Engineer: The target is a GreA/GreB family elongation factor from Cytophagales: MMTTGQKRIVTLEDYNRLMQLIEPLRVKREMPLHVEHLLARLGNAELVDQQEVGKNIITMNTKMLLKNLSNGREAQITLAYPKEANHLNSRISIFSDIGVSLLGSKRGEVVTWQTPVGQGQFCVEEVLYQPEAAKEFQL

The starting nanobody, numbered sequentially along its chain, is: QVQLVESGGGLVQAEGSLRLSCLVSGDIANAYIIGWYRQAPGKQREFVARILAFGKINYADSVRGRFTISKDNSKKTLYLQMGSLQPEDTAVYYCRLLNNNDYWGQGTQVTVSS

Predicted structure:
């Protein structure tokens, strides 16, 4: 029953920043469903130091190549914190169904989420930029 | 700013016990990660124990069952109770606080003699 998407690897630094963003929403009981899913994923994550995370893991601010498995189309996206998200620059907010599905996955993994036209399936084809692999620890 | 000052290190015989303290200057009431790391001579710094945001505790496998991490918010102090000490526990022990910044203490030496 264990699947590649059930336990994810998250850096301590990303965990702490994400929990700081989520906590006000918890206190106010204003959490959208995808943020509740993010919180559950963080609670089950394997936590690692940012200096020890594998280069193929999707961390915050990681740029990746996604392949849509239904039509073969590819897109480059960056997983971003909410205030830095920008659809025009393909910076996808962690506070979204796609963002939550990507955090802590790895190259080669197939991720799924709901789209307006049904359930999407995408493969993380490549990790194009990971801050930790580039030794850029202050993002 | 946050400053961390470790104390309580020293020389102890194998199977002995020691309690480390880390005094935090600043407010640690917010949901931050705080914990202990250690570095033996010639080795990389390694994780020992931490208290995560909202209280969850992690231990390294090598110390689980022998060490206990705790904190006292009123005294602004993090503790590490170390029991059943072995020579392999000899290291400089560092307190770390991670919020938007990554703070480290200067460390306290623990030496376990056989």
């Amino acid at each position: 029953m264990m699947t590649t998407g059930q336990k994810r690897i998250v850096t301590l630094e990303d965990y702490n920043r994400l929990m700081q963003l989520i906590e006000p929403l918890r206190v106010k009981r204003e959490m959208p469903l995808h943020v509740e899913h993010l919180l559950a994923r963080l609670g089950n994550a394997e936590l690692v130091d940012q200096q020890e995370v594998g280069k193929n893991i999707i961390t915050m601010n990681t740029k990746m190549l996604l392949k849509n498995l239904s039509n073969g189309r590819e897109a480059q996206i960056t997983l971003a914190y909410p205030k830095e998200a920008n659809h025009l620059n393909s910076r996808i907010s962690i506070f979204s169904d796609i963002g939550v599905s990507l955090l802590g996955s790895k190259r080669g993994e197939v991720v799924t989420w709901q789209t307006p036209v049904g359930q999407g399936q995408f493969c993380v084809e490549e990790v194009l930029y990971q801050p930790e692999a580039a030794k850029e620890f202050q993002l | 700013q946050v400053q961390l000052v470790e104390s309580g290190g020293g020389l102890v015989q194998a199977e002995g016990s020691l309690r480390l303290s880390c005094l935090v200057s600043g407010d640690i009431a917010n949901a931050y990660i705080i914990g202990w790391y250690r570095q033996a001579p010639g080795k990389q710094r390694e994780f020992v124990a931490r208290i995560l945001a909202f209280g969850k505790i992690n231990y390294a496998d090598s110390v689980r069952g022998r060490f206990t991490i705790s904190k006292d918010n009123s005294k602004k102090t993090l503790y590490l109770q170390m029991g059943s000490l072995q020579p392999e526990d000899t290291a400089v022990y560092y307190c770390r606080l991670l919020n938007n910044n990554d703070y480290w203490g200067q460390g306290t030496q623990v030496t376990v003699s056989s």

Analyst: Every structure and binding effect here is computed, not measured.

Engineer: Binder Asp102, in CDR3, has no known contacts, since the starting design lacks a reliable pose. Would you expect p.Asp102Asn to loosen the hold?

Analyst: No, the predicted hold tightens greatly, and this variant becomes the incumbent. Asn102 makes no lasting contact, so any benefit is probably indirect, perhaps from removing a negative charge.

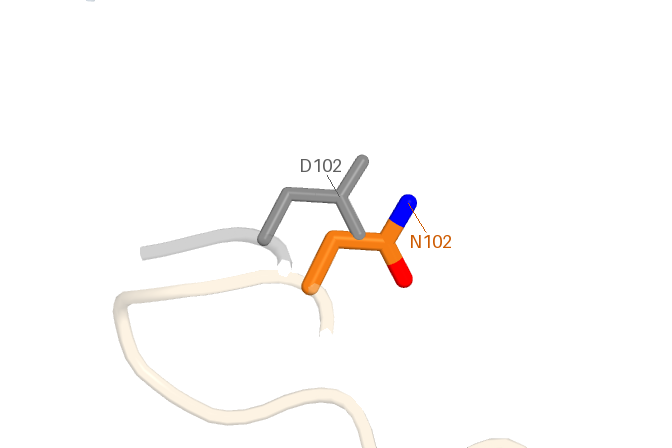
The p.Asp102Asn site, with no target residue close enough to draw; close-ups show old side chains gray, new ones orange and target residues blue. In every panel, a dashed line is a polar contact in that particular model; the text counts only contacts that most of the models share.

Engineer: In CDR3, Asn100 hydrogen-bonds to target Gln20. Does the p.Asn100Glu variant hold on as well?

Analyst: No, it holds less well in the prediction. Glu100 only grazes Gln20, and binder Asn30 and Tyr32 lose backbone hydrogen bonds. A longer, charged side chain may suit this spot poorly.

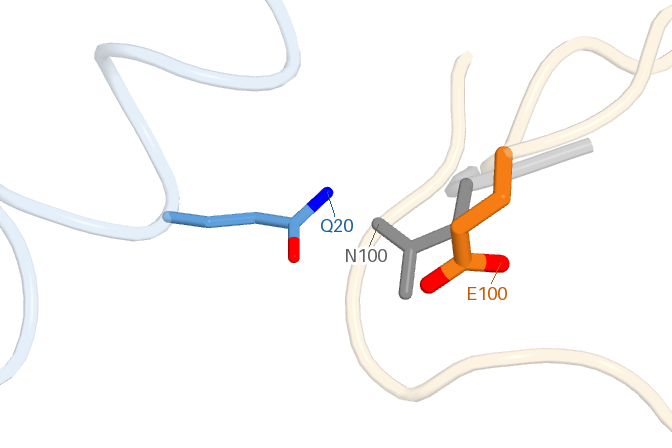
The p.Asn100Glu swap beside target Gln20.

Engineer: In CDR1, Asn30 and Tyr32 make backbone hydrogen bonds to target Asn16. Asn30 also bonds to Gln20, while Tyr32 lies against Asn16, Met19, Gln20 and Glu23. CDR3's Asn101 has no stable partner. Does p.Asn30Ser + p.Tyr32Asn + p.Asn101Gly outperform the incumbent?

Analyst: No, it is predicted to underperform. Asn32 hydrogen-bonds to target Asn16, but Ser30 and Gly101 make no lasting contact. Reduced packing may contribute, though no swap is isolated.

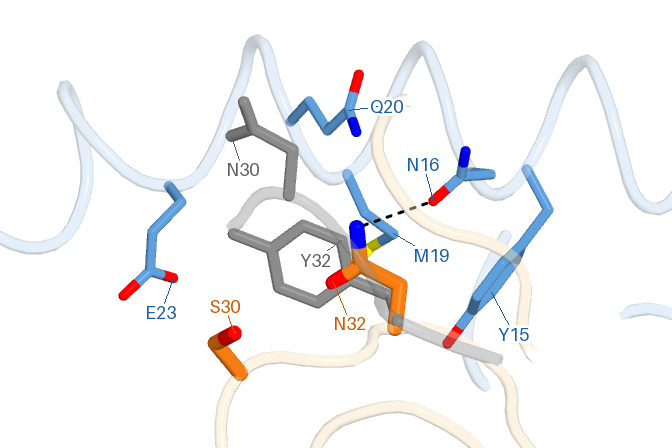
The p.Tyr32Asn and p.Asn30Ser swaps near target Asn16, Met19 and Gln20.

Engineer: CDR1's Ile33 rests on target Leu12 and Tyr15. Is binding worse or better with p.Ile33Tyr?

Analyst: Far worse, as modelled, with no reliable pose. Tyrosine is probably too bulky for this hydrophobic spot on the helix.

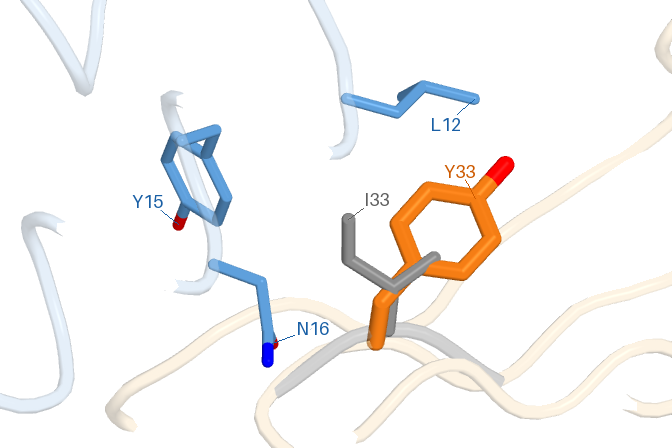
The p.Ile33Tyr swap near target Leu12, Tyr15 and Asn16.

Engineer: In CDR2, Arg50 contacts target Leu12, and Leu52 meets Tyr15 and Leu47. CDR3's Arg96 forms salt bridges with target Glu13 and Asp49. What is the net effect of p.Arg50Asn + p.Leu52Val + p.Arg96His?

Analyst: A large predicted loss, without a dependable pose. All three side chains shorten and histidine is mostly uncharged, so packing and salt bridges may both suffer.

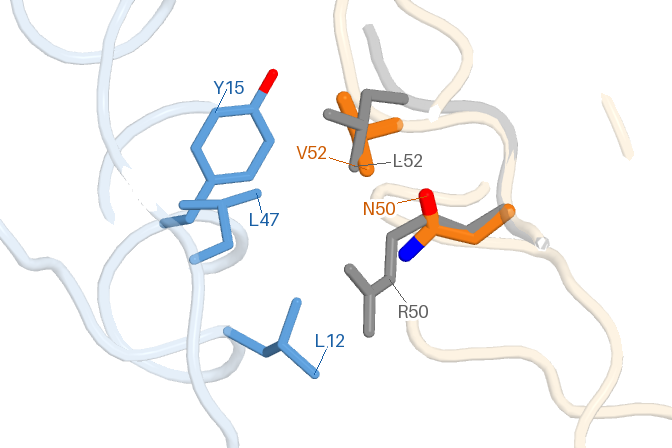
The p.Leu52Val and p.Arg50Asn swaps, overlaid on the earlier pose, near target Leu12, Tyr15 and Leu47.

Engineer: Besides Arg50 on target Leu12, CDR2's Ala53 touches Met19 and bonds through its backbone to Tyr15. CDR3's Leu98 sits against target Leu12, Glu13 and Asn16. Would you expect p.Arg50Leu + p.Ala53Lys + p.Leu98Phe to loosen the hold?

Analyst: Yes, the computed hold loosens sharply, and no pose is trustworthy. Lysine or phenylalanine could crowd the helix, but their effects are inseparable from losing Arg50.

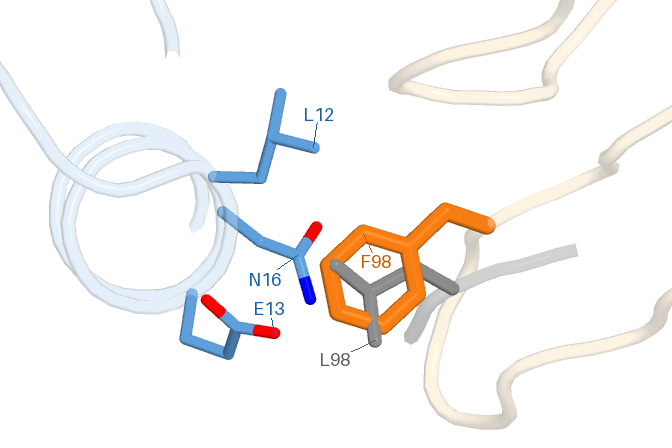
The p.Leu98Phe swap near target Leu12, Glu13 and Asn16.

Engineer: CDR1's Ala31 brushes target Asn16, while Tyr32 and Ile33 lie along that helix from Leu12 to Glu23. Does p.Ala31Ser + p.Tyr32Trp + p.Ile33Leu hold on as well?

Analyst: No, it is expected to hold far less well, and its placement is uncertain. A larger ring or altered branching might spoil the fit.

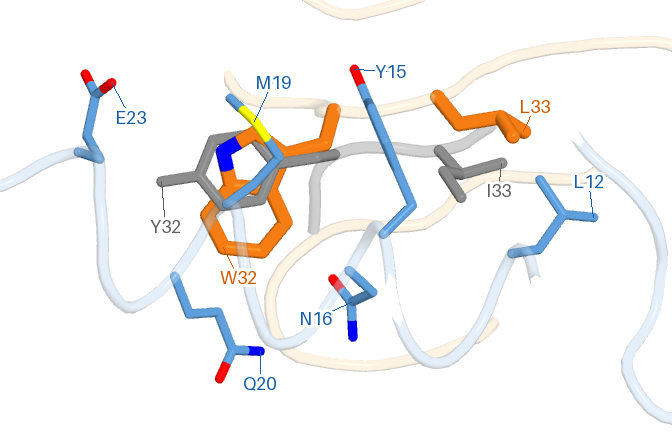
The p.Tyr32Trp and p.Ile33Leu swaps near target Leu12, Tyr15, Met19 and Gln20.

Engineer: CDR2's Phe54 nestles against target Met19, Arg26 and Leu39. Does p.Phe54Asp outperform the incumbent?

Analyst: No, it falls far behind in predicted binding and finds no reliable pose. A small carboxylate probably cannot replace a ring on this largely hydrophobic patch, especially near target Glu23.

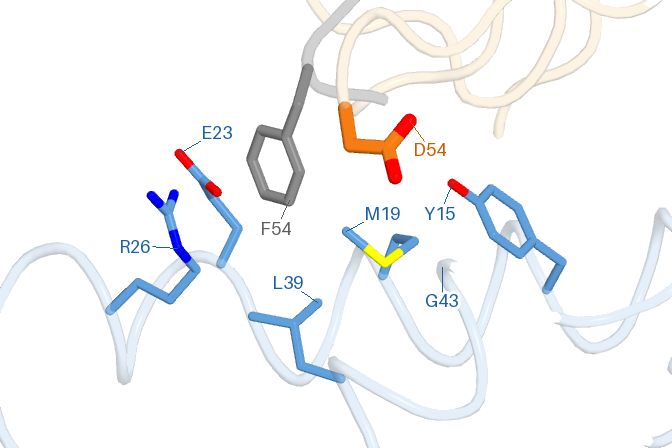
The p.Phe54Asp swap, overlaid on the earlier pose, near target Met19, Glu23, Arg26 and Leu39.

Engineer: Phe54 covers that patch, Leu98 meets target Leu12, Glu13 and Asn16, and Asn100 bonds to Gln20. Is binding worse or better with p.Phe54Leu + p.Leu98Phe + p.Asn100Pro?

Analyst: Much worse in the model, which cannot place it securely. Less coverage at 54, crowding at 98 or a proline-constrained CDR3 could each contribute.

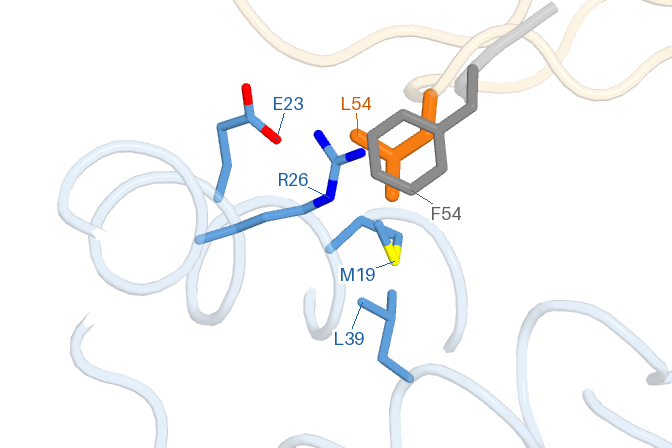
The p.Phe54Leu swap near target Met19, Arg26 and Leu39.

Engineer: CDR2's Lys56 hydrogen-bonds to the backbone of target Gly43. What is the net effect of p.Lys56Thr?

Analyst: A predicted loss. Thr56 has no stable partner, probably because it cannot reach that backbone. Binder Asn30 and Tyr32 also lose backbone bonds, though Ala31 gains contact with target Gln20.

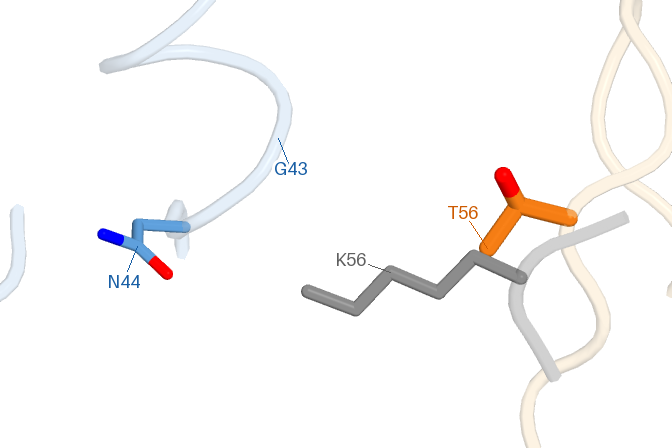
The p.Lys56Thr swap near target Gly43 and Asn44.

Engineer: Ala31 only skims target Asn16. Would you expect p.Ala31Val to loosen the hold?

Analyst: No, it tightens the modelled hold and joins Asn102 in the new incumbent. The contacts don't explain why: Val31 has no lasting partner, and binder Asn30 and Tyr32 lose backbone bonds here too. Those bonds therefore look dispensable.

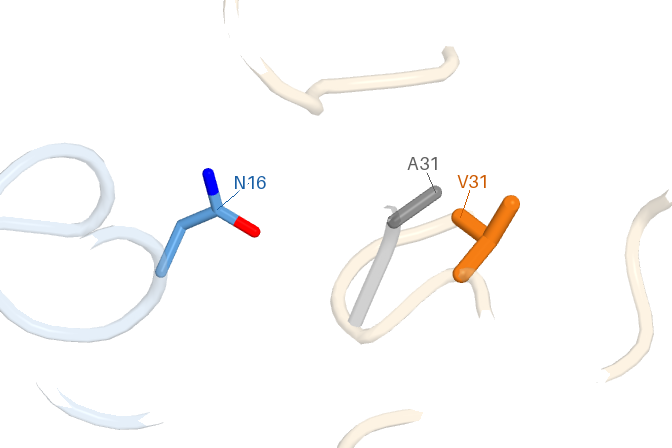
The p.Ala31Val swap beside target Asn16.

Engineer: Now Arg50 grazes target Leu12 and Leu47, Phe54 rests on Arg26 and Leu39, and Leu98 on Glu13 and Asn16. Does p.Arg50Trp + p.Phe54Val + p.Leu98Thr hold on as well?

Analyst: No, its predicted hold is far weaker, with no dependable pose. Shrinking two packing residues may leave gaps, and tryptophan may not fit at 50.

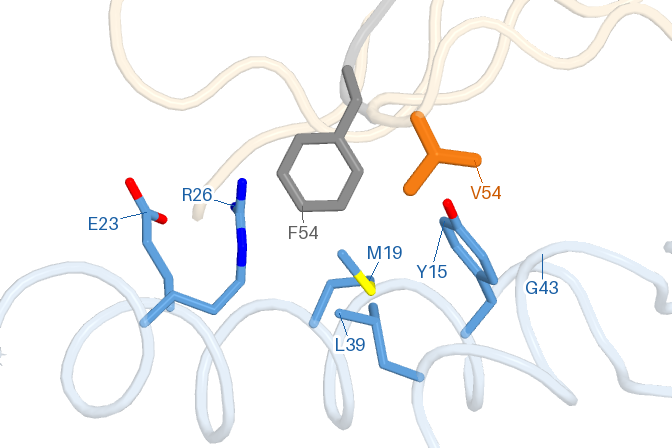
The p.Phe54Val swap near target Met19, Arg26 and Leu39.

Engineer: Arg96 now forms a salt bridge with target Asp49. Does p.Arg96Ser outperform the incumbent?

Analyst: No, it is computed to underperform badly. Ser96 makes no stable contact, and binder Asn99 loses its bond to target Asn16, although binder Asn30 regains its bonds. The long, positive side chain likely anchors CDR3.

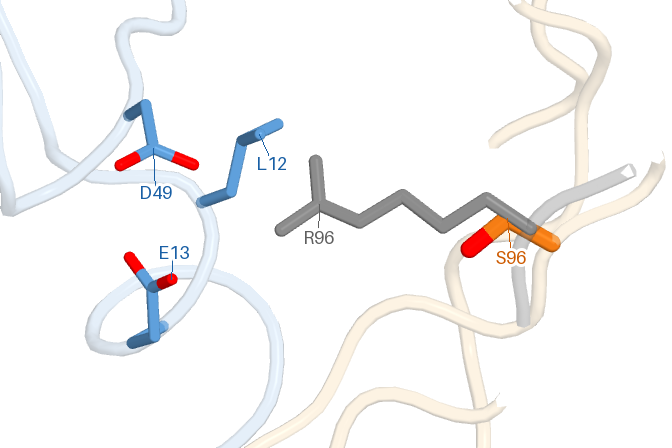
The p.Arg96Ser swap near target Leu12, Glu13 and Asp49.

Engineer: CDR3's Asn99 hydrogen-bonds through its backbone to target Asn16. Is binding worse or better with p.Asn99Thr?

Analyst: Neither; predicted binding is about unchanged, and the incumbent stays. Thr99 keeps the bond, presumably because it does not involve the side chain.

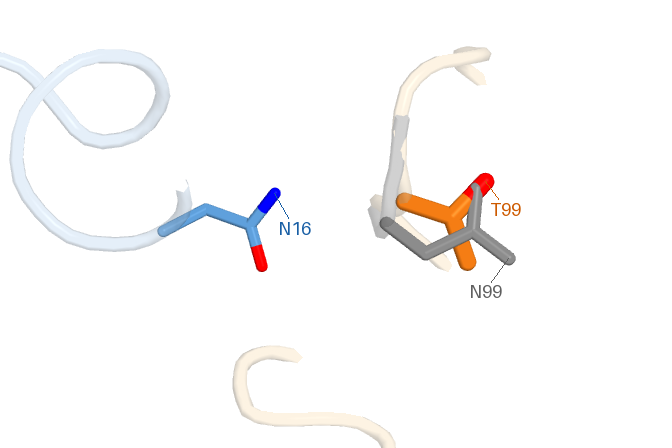
The p.Asn99Thr swap beside target Asn16.

Engineer: Leu98 lies against target Glu13 and Asn16. What is the net effect of p.Leu98Arg?

Analyst: A large computed loss, leaving no reliable pose. Despite the nearby glutamate, this site seems to need compact hydrophobic packing more than another positive charge.

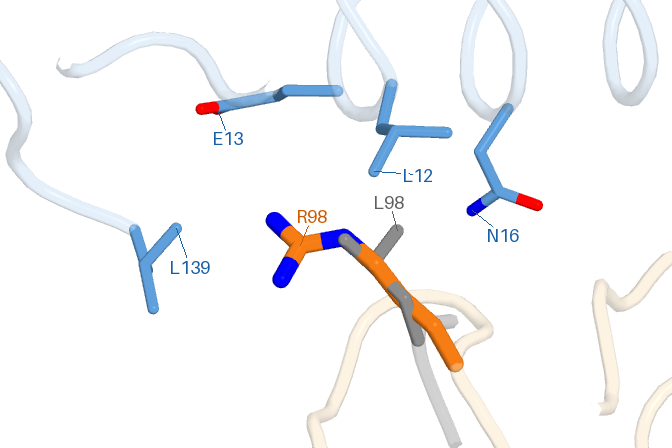
The p.Leu98Arg swap near target Leu12, Glu13, Asn16 and Leu139.

Engineer: Tyr32 contacts target Met19 and Gln20, Phe54 meets Arg26 and Leu39, and Arg96 pairs with Asp49. Would you expect p.Tyr32Gln + p.Phe54Tyr + p.Arg96Gly to loosen the hold?

Analyst: Yes, greatly in the prediction, and the pose becomes uncertain. Losing Arg96 could suffice, given the serine result, so this says little about the other swaps.

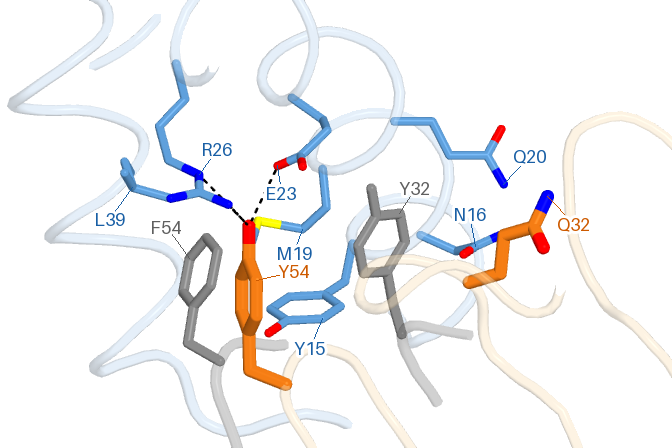
The p.Phe54Tyr and p.Tyr32Gln swaps near target Met19, Gln20, Arg26 and Leu39.

Engineer: Tyr32 and Phe54 have those same contacts, and CDR2's Asn58 brushes target Leu47. Does p.Tyr32Asn + p.Phe54Trp + p.Asn58Gln hold on as well?

Analyst: Yes, and even better as predicted, making it the incumbent. Trp54 covers target Met19, Arg26 and Leu39 and hydrogen-bonds to Glu23. Asn32 and Gln58 only skim the target, while binder Val31 now meets target Met19 and Gln20. Tryptophan's broad ring and NH plausibly help, but no variant isolates that swap.

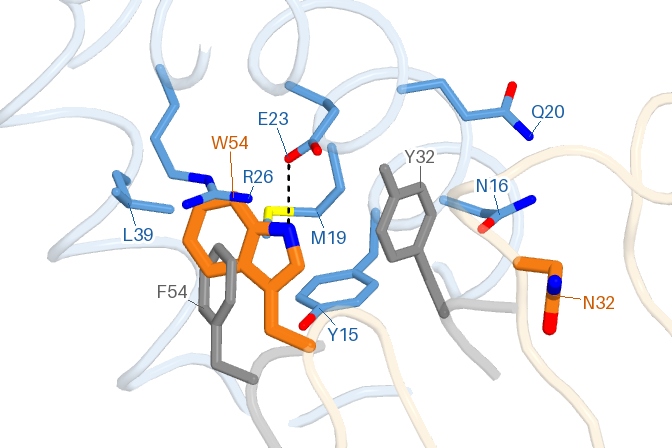
The p.Phe54Trp and p.Tyr32Asn swaps near target Met19, Gln20, Glu23, Arg26 and Leu39.

Engineer: Which design is best overall?

Analyst: That last one, carrying p.Ala31Val + p.Tyr32Asn + p.Phe54Trp + p.Asn58Gln + p.Asp102Asn. It has a confident modelled interface and far better predicted binding than the start: QVQLVESGGGLVQAEGSLRLSCLVSGDIANVNIIGWYRQAPGKQREFVARILAWGKIQYADSVRGRFTISKDNSKKTLYLQMGSLQPEDTAVYYCRLLNNNNYWGQGTQVTVSS

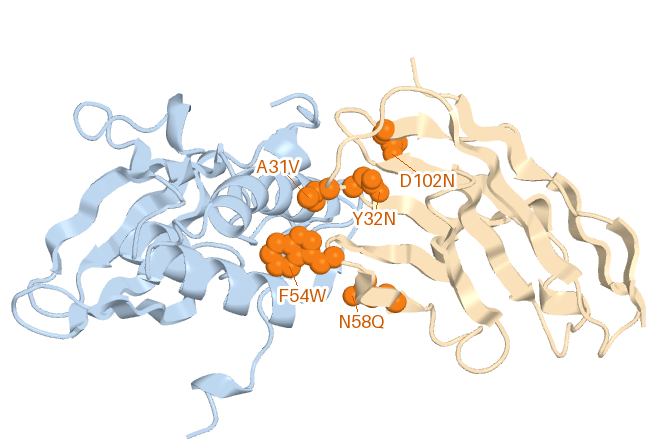
The final complex, with the target pale blue, the binder pale orange and side chains changed from the start as orange spheres.

Engineer: What does this target want from a binder?

Analyst: The predictions favor close hydrophobic packing along the target helix from Leu12 to Arg26, supplied by binder Val31, Ile33, Leu52, Ala53 and Leu98. They favor a large aromatic at binder position 54, over target Met19, Arg26 and Leu39.

Polar anchors complete the modelled interface. Binder Arg96 pairs with target Glu13 and Asp49, framework Tyr37 bonds to Asp49, and Lys56 reaches the backbone of target Gly43. Binder position 99 bonds through its backbone and accepts asparagine or threonine.

The predictions argue against acidic residues at binder positions 54, 100 and 102, tyrosine at 33, arginine at 98, and shortening Arg96 or Lys56.